# A minibinder against the strands of a DUF6318 protein

A methionine projects from a strand of the target, a DUF6318 domain-containing protein from Geodermatophilus, beside a patch of alanines and glycines. An 83-residue minibinder is modelled across this surface.

Target sequence: MGRAARTAAALVVATAALAGCSEAEPASETLPSTSAQAAPTTEALPPLGPADFPMPPEARQKTPAGAVEFTRYYMALGNHIATGPLDPEPLLELSNGCNTCQMVVDSYAADRTAGYMYGPSTYTFAESGPAMIEGDTAAVGFIYAESALTVYRPNGEVVQERSAAATGTLQSGAQLTWDAERVTWLVQILTVG

Starting binder: MLYAQAWKGKDGSIIVFIFESEEDINKSAIGTLVAENLKELVEKLNEYMPELDLSSVVLEVDKFPTIEELLKKHGIEVPELNQ

A model of the two together, with the target as the first chain:
């Protein structure tokens, strides 16, 4: 996910997360019936994200904690996409004018078109400082790291120019905008390192 | 000339996004800094961008033209910037 974001290394990296690195049960993909917010009661909101990796209800809250959980989900989604057929469209759909997000999407799409396959990889995400909201926008700081990623041709040969070393810990951040129609945050700015 | 947008929390913590141009604001940042206060922010700016002239960084948090003016307004001594 995040290695396609602007870095001094300029390497395109997608991370294959072991089962998304989440201990969350897939059965917990059902949205909670209500939020603690004073928002109008919502029946089941239309789901967001891929069917096999849906956005959790915690990420759909217009609060500092919701902004953090959305950003965590976004980074996890990028890593989830790397474990499958490299279908990056959900990353674009959850963004709004985000150049870094577009670069990540383009990188996954290029690797898919070339028939490249990703080896296993892991990532970490940790909130860095309190998230902040002002009006319909939010800022989230986070520490992000990815393990090395090896990229292969279908015949098993390593594609060195698409492979990447482990990143180490990267001070990262996101600016988000709130989309009231879909009841979700959208990524406007993303920095990874 | 770098540009910055800063977010200031109620506890004095700060998140800053750095941009290479004014056109990039709200579109494409080159970095993010997180600090507990302005002094720590200046230290991190010096560590990560040692050639940075803080008088050229525009902050939008309090509509100040430079980080130096923001620091002086809060009574924070500006240390060795761009050493």
């Amino acid at each position: 996910m995040g290695r396609a974001a602007r870095t001094a290394a300029a390497l395109v990296v997608a991370t294959a997360a072991l089962a998304g690195c989440s201990e969350a049960e897939p059965a917990s993909e059902t949205l909670p019936s209500t939020s603690a917010q004073a928002a109008p009661t919502t029946e089941a909101l239309p789901p967001l994200g891929p069917a096999d990796f849906p956005m959790p209800p915690e990420a759909r809250q217009k609060t500092p904690a919701g902004a953090v959980e959305f950003t965590r989900y976004y980074m996890a989604l990028g890593n989830h996409i790397a474990t499958g057929p490299l279908d990056p469209e959900p990353l674009l759909e959850l963004s709004n004018g985000c150049n870094t997000c577009q670069m990540v999407v383009d990188s996954y799409a290029a690797d898919r078109t070339a028939g490249y396959m990703y080896g296993p990889s892991t990532y970490t995400f940790a909130e860095s400082g309190p998230a902040m909201i002002e009006g319909d926008t939010a800022a989230v700081g986070f520490i992000y790291a990815e393990s090395a990623l090896t990229v292969y041709r279908p015949n098993g040969e390593v594609v060195q120019e698409r492979s990447a070393a482990a990143t180490g810990t990267l001070q990262s951040g996101a600016q988000l905008t709130w989309d009231a129609e879909r009841v979700t945050w959208l990524v406007q700015i993303l920095t990874v390192g | 000339m770098l540009y910055a947008q800063a977010w200031k929390g109620k506890d004095g913590s700060i998140i800053v996004f750095i941009f290479e141009s004014e056109e990039d604001i709200n579109k494409s940042a080159i970095g993010t800094l997180v600090a507990e206060n302005l002094k720590e922010l200046v230290e991190k700016l010096n560590e990560y961008m040692p050639e940075l002239d803080l008088s050229s960084v525009v902050l939008e948090v309090d509509k100040f033209p430079t980080i130096e003016e923001l620091l002086k307004k809060h009574g924070i001594e500006v240390p060795e910037l761009n050493q």

All structures and effects described here are model predictions, untested by experiment. Each design mutates the template, meaning the best binder so far.

At the start, binder Trp7 and Ile15 lie against target Met132 and Ala139, while binder Phe17 covers the patch around target Gly173. A binder loop reaches target Asn99 and Gln188, then leads into the binder's third strand, which passes target Thr191.

## The third strand and its neighbours

Next to the template, the I30G variant is predicted to bind the target far worse. Binder Ile30, on the third strand, only grazes target Thr191 and Gly193, yet with glycine the binder cannot be placed reliably. Such light contacts hardly explain the loss. Glycine may loosen the strand or remove nonpolar bulk that supports it.

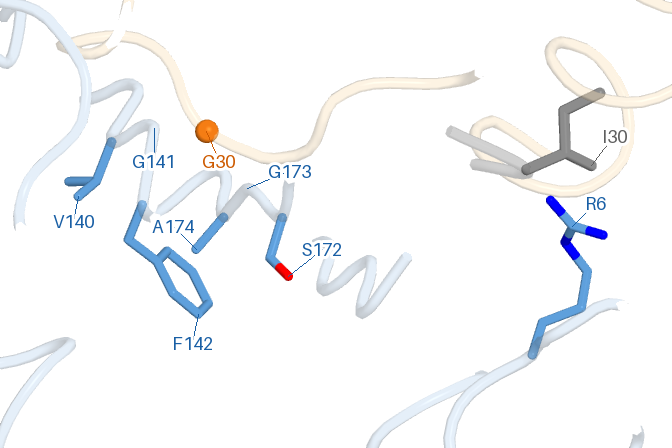
I30G laid onto the template's pose, with the old side chain gray, the new residue orange and target residues blue, including Val140, Gly141 and Gly173. Dashes in these pictures mark polar contacts in a single prediction; the text goes by what most predictions agree on, which may be fewer bonds.

Following A29L, the modelled complex shows severely impaired binding. Binder Ala29 sits in the loop, in faint contact with target Ile189 and Thr191, and the leucine variant has no dependable binding mode. There may be room here only for a small side chain.

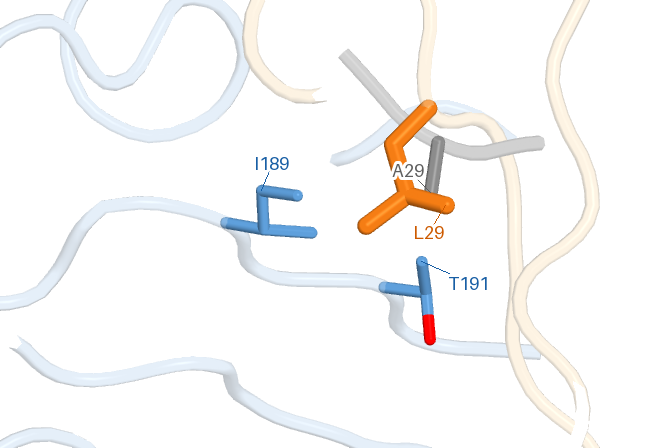
A29L laid onto the template's pose, beside target Ile189 and Thr191.

The predicted affinity conferred by K27E/T32I trails far behind that of the template. Binder Lys27 shares a backbone hydrogen bond with target Asn99, while binder Thr32 rests against target Ser172 and Gly173 and hydrogen-bonds to Thr191. The variant's placement is uncertain. Losing the threonine hydroxyl is a plausible cause, but its effect cannot be separated from the charge reversal.

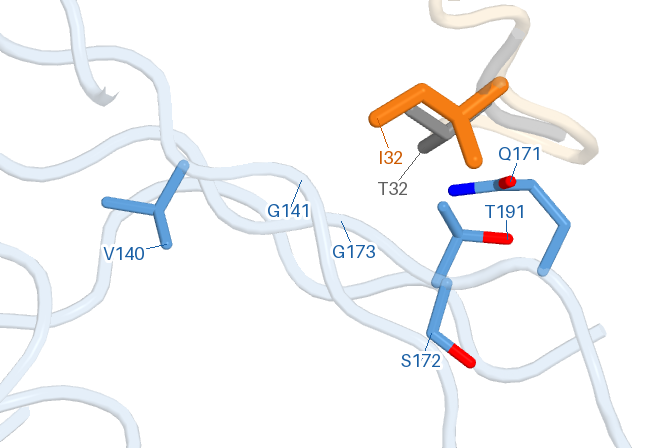
T32I with target Ser172, Gly173 and Thr191.

Compared with the template, the I15L/F17Y design is expected to bind much more weakly. On the binder's second strand, Ile15 meets target Met132, Ala139 and Val140, and Phe17 covers target Ala139, Gly173, Ala174, Gln175 and Ile189. No convincing complex forms after the mutations. Burying a tyrosine hydroxyl could be costly, as could leucine's different branching.

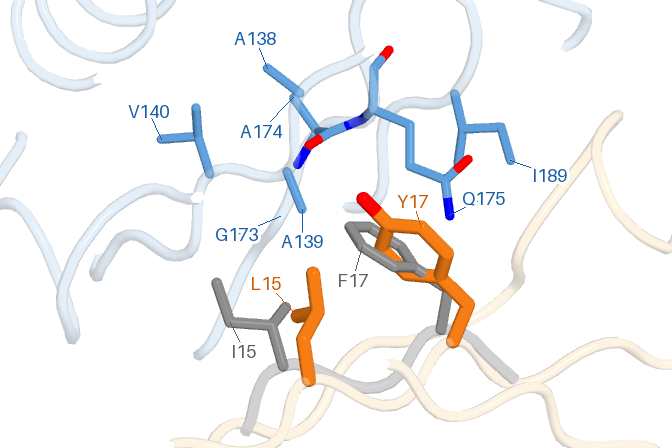
I15L/F17Y laid onto the template's pose, near target Ala139, Val140, Gly173 and Ile189.

After I30D/T32S, computed binding is greatly impaired. Neither binder Ile30's glancing contacts nor binder Thr32's hydrogen bond to target Thr191 can be followed into the variant, whose position is unresolved. Serine keeps a hydroxyl, so that group evidently cannot hold the site when the threonine methyl is gone and a charge replaces the isoleucine.

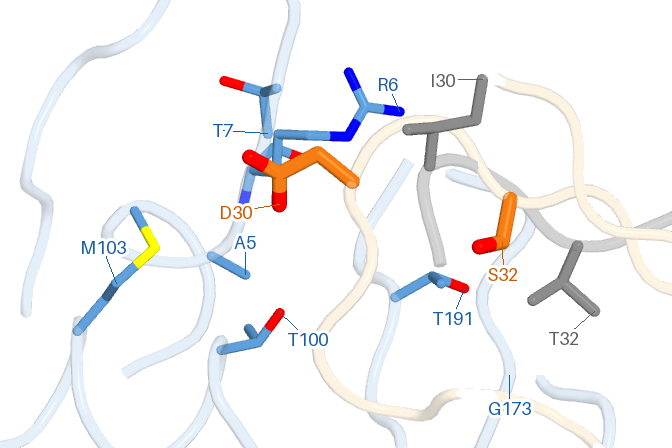
I30D/T32S laid onto the template's pose, with target Arg6, Thr100, Gly173 and Thr191.

The affinity expected from S28D/I30E falls far short of the template's. Binder Ser28 originally leans against target Asn99, close to where binder Ile30 skims the surface. With both acidic, no trustworthy arrangement emerges. Neighbouring carboxylates may repel each other or resist shedding water, though neither mutation can be singled out.

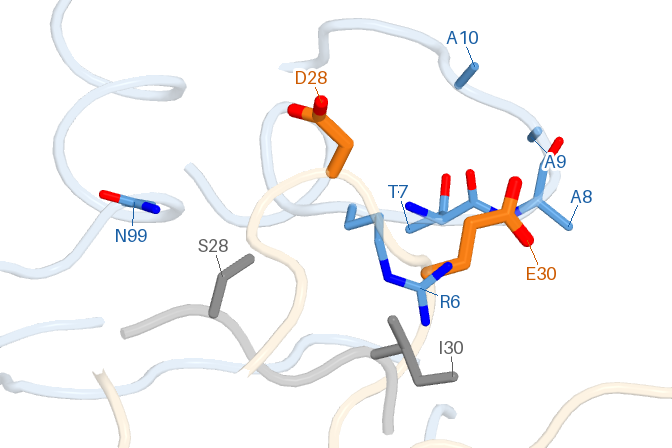
S28D/I30E laid onto the template's pose, near target Arg6, Thr7 and Asn99.

Beside the template, the I30T variant binds far worse in the model. The slight contact of binder Ile30 with target Thr191 and Gly193 gives way to an ill-defined complex. Threonine retains the branching that suits a strand but is smaller and polar. Together with I30G, this suggests that the position needs hydrophobic bulk.

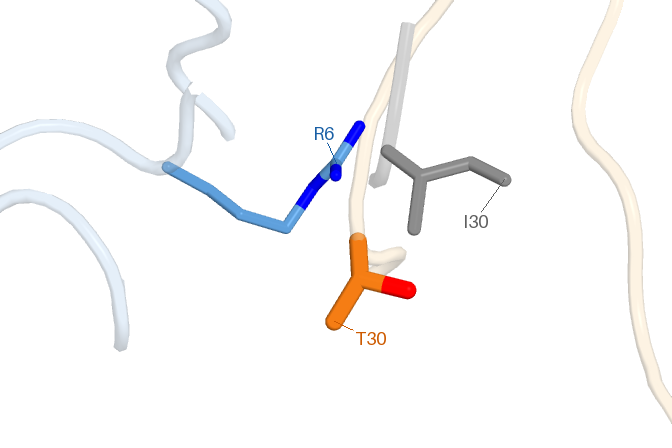
I30T laid onto the template's pose, next to target Arg6.

## The scaffold, strands and contact loop

Following Y48F, the complex shows improved predicted binding. Binder position 48, in the first helix, has no lasting contact with the target as either tyrosine or phenylalanine, so contacts do not explain the gain. Removing the hydroxyl might suit the binder's own packing. This design becomes the template.

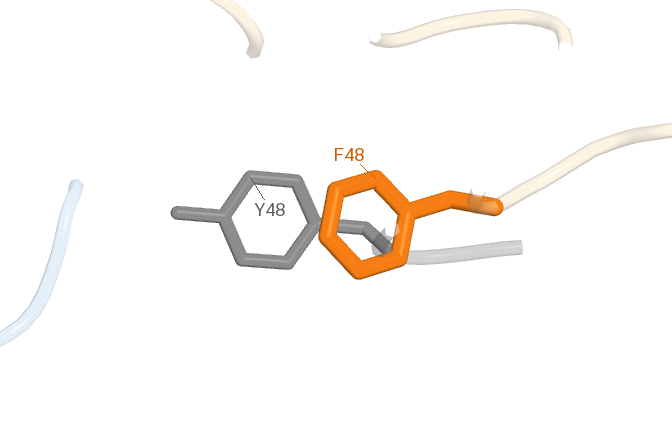
Y48F, with no target residue near enough to draw.

The computed affinity with K8M/T32N is far below that of the new template. Binder position 8 just brushes target Met132 before and after. Binder Asn32 keeps the hydrogen bond to target Thr191 and the contact with Ser172, but loses Gly173. Binder Trp7 also comes away from target Ile133 and Glu134, and binder Phe17 from target Ala139. Threonine's shape may help seat the sheet, although K8M could contribute.

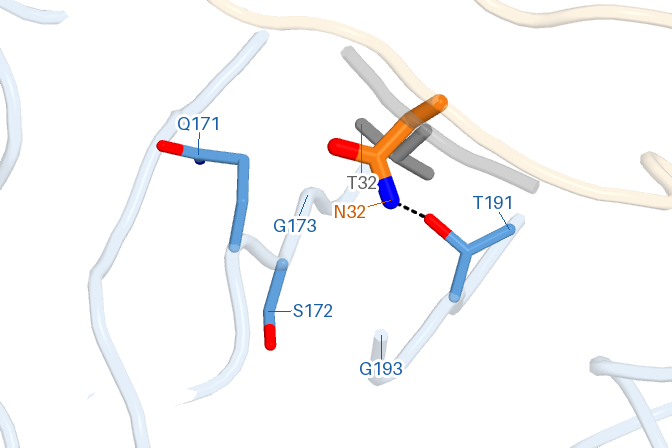
T32N, with the template laid onto the new pose, near target Ser172, Gly173 and Thr191.

Relative to the template, the G31V variant is predicted to bind much worse. Binder Gly31 lightly touches target Thr191 and Gly193, whereas valine leaves the binder without a credible placement. An added side chain may prevent the third strand from approaching closely.

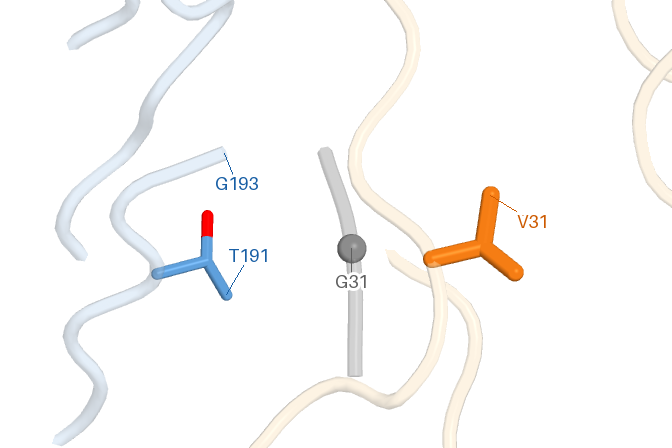
G31V laid onto the template's pose, beside target Thr191 and Gly193.

Following N26H, modelled binding is essentially unchanged. In the template, binder Asn26 hydrogen-bonds to target Gln175 and, through its backbone, to target Gln188. Histidine keeps only the backbone bond. Binder Gln5 picks up a hydrogen bond to target Gln175, perhaps compensating, while binder Trp7 loses touch with target Ile133. The mutation is not carried forward.

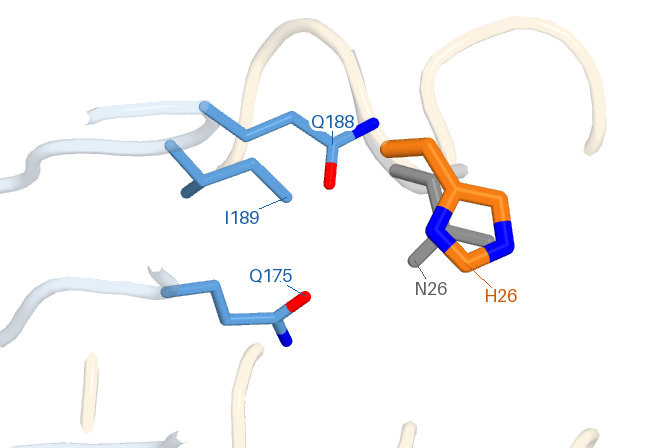
N26H with target Gln175, Gln188 and Ile189.

## The alanine–glycine patch and its periphery

The predicted affinity conferred by F17I trails the template's by a wide margin. Binder Phe17 spans target Ala139, Gly173, Ala174, Gln175 and Ile189, of which isoleucine reaches only Gln175. Binder Trp7 also loses target Ile133. Small target residues probably leave a shallow hollow that a flat ring fills and a shorter, branched side chain cannot.

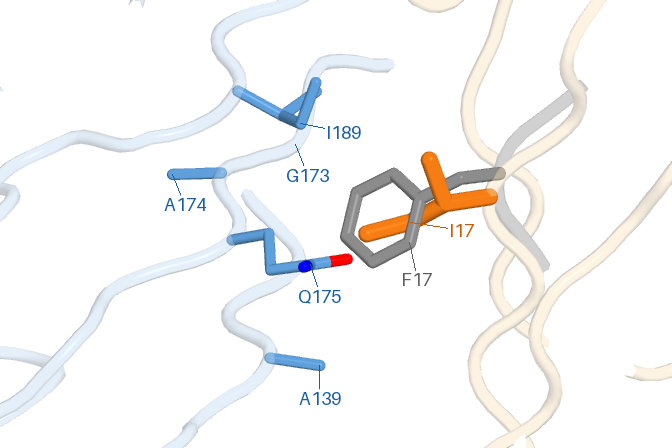
F17I with target Ala139, Gly173, Ala174, Gln175 and Ile189.

Next to the template, the Q5K/H74F design is expected to bind better. Binder Gln5, on the first strand, scarcely reaches target Gln175, while the longer lysine lies against it. Binder position 74, in the third helix, has no persistent target contact with either side chain. The gain could come from the lysine, from packing within the binder, or from both. Both mutations join Y48F in the template.

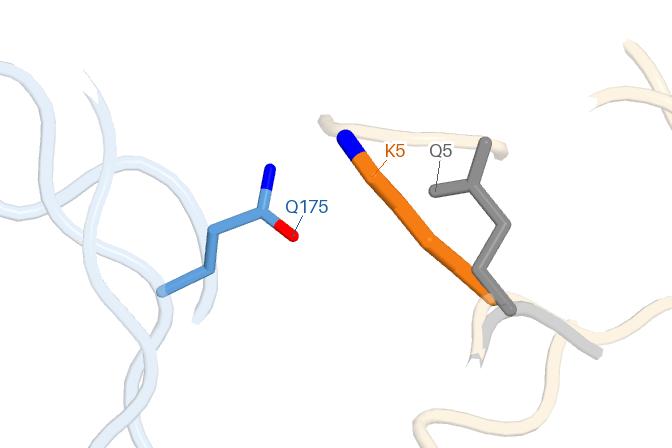
Q5K beside target Gln175.

With P79V, the complex shows improved computed binding. Neither proline nor valine at this binder loop position steadily engages the target. However, binder Asn82 now rests against target Glu134, while binder Lys5 loses its packing with target Gln175. Removing proline's backbone constraint may let the binder's tail settle at the rim of the site. P79V is carried forward.

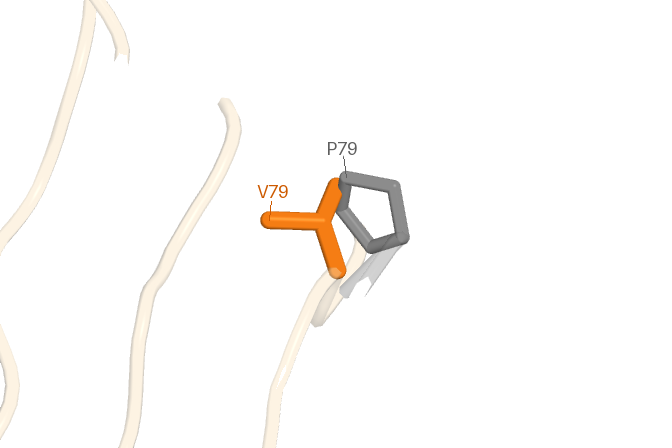
P79V, with no target residue close enough to show.

The modelled affinity with I15R lies far below that of the template. Binder Ile15 sits against target Met132 and Ala139. With arginine the binder adopts a different pose, in which the new side chain meets target Met117 and hydrogen-bonds to the backbone of target Thr83 and Gly84. The original nonpolar patch probably cannot accommodate a long, charged residue. The template keeps isoleucine.

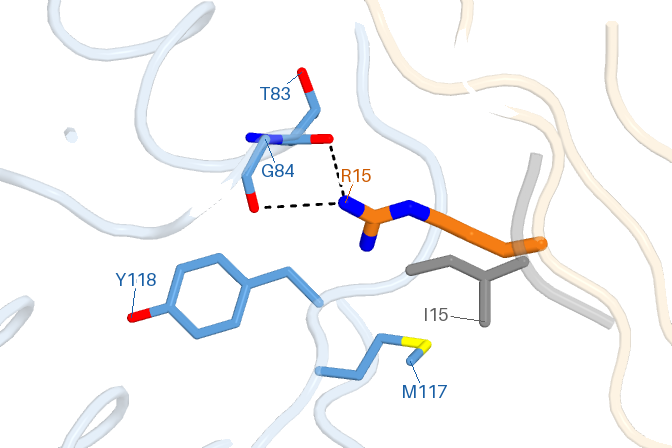
I15R, with the template laid onto the new pose, near target Thr83, Gly84, Met117 and Tyr118.

## The interface as a whole

The best design overall is Q5K/Y48F/H74F/P79V. It is predicted to bind far better than the starting binder, and its interface is modelled with confidence.

Final binder: MLYAKAWKGKDGSIIVFIFESEEDINKSAIGTLVAENLKELVEKLNEFMPELDLSSVVLEVDKFPTIEELLKKFGIEVVELNQ

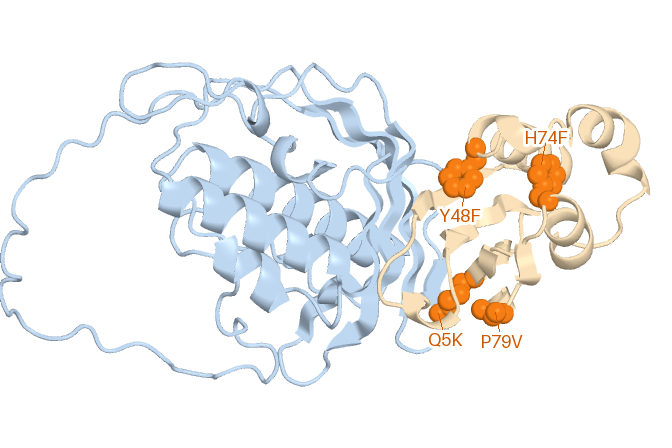
The final complex, with the target pale blue, the binder pale orange and side chains that differ from the start as orange spheres.

The predictions favor a hydrophobic binder sheet over target Met132, Ala139, Gly173 and Ile189. Binder Trp7, never mutated here, spreads across the Met132 end, and binder Phe19, also unvaried, meets target Ile189. Between them, the favored binder residues are a nonpolar Ile15 and an aromatic Phe17. Hydrogen bonds link binder Asn26 to target Gln175, binder Thr32 to target Thr191, and the backbones of binder Lys27 and target Asn99. Binder position 26 tolerates histidine. Threonine is the safest choice at binder position 32, although it is only ever replaced alongside another mutation.

Along the binder's loop and third strand, the predictions favor a small Ala29, a bulky hydrophobic Ile30 and a bare Gly31, however faint their contacts look. They argue against adding bulk at binder positions 29 or 31, making 30 small or polar, removing the ring at 17, or placing arginine at 15. The predicted gains come from the scaffold and rim, with the central residues left intact.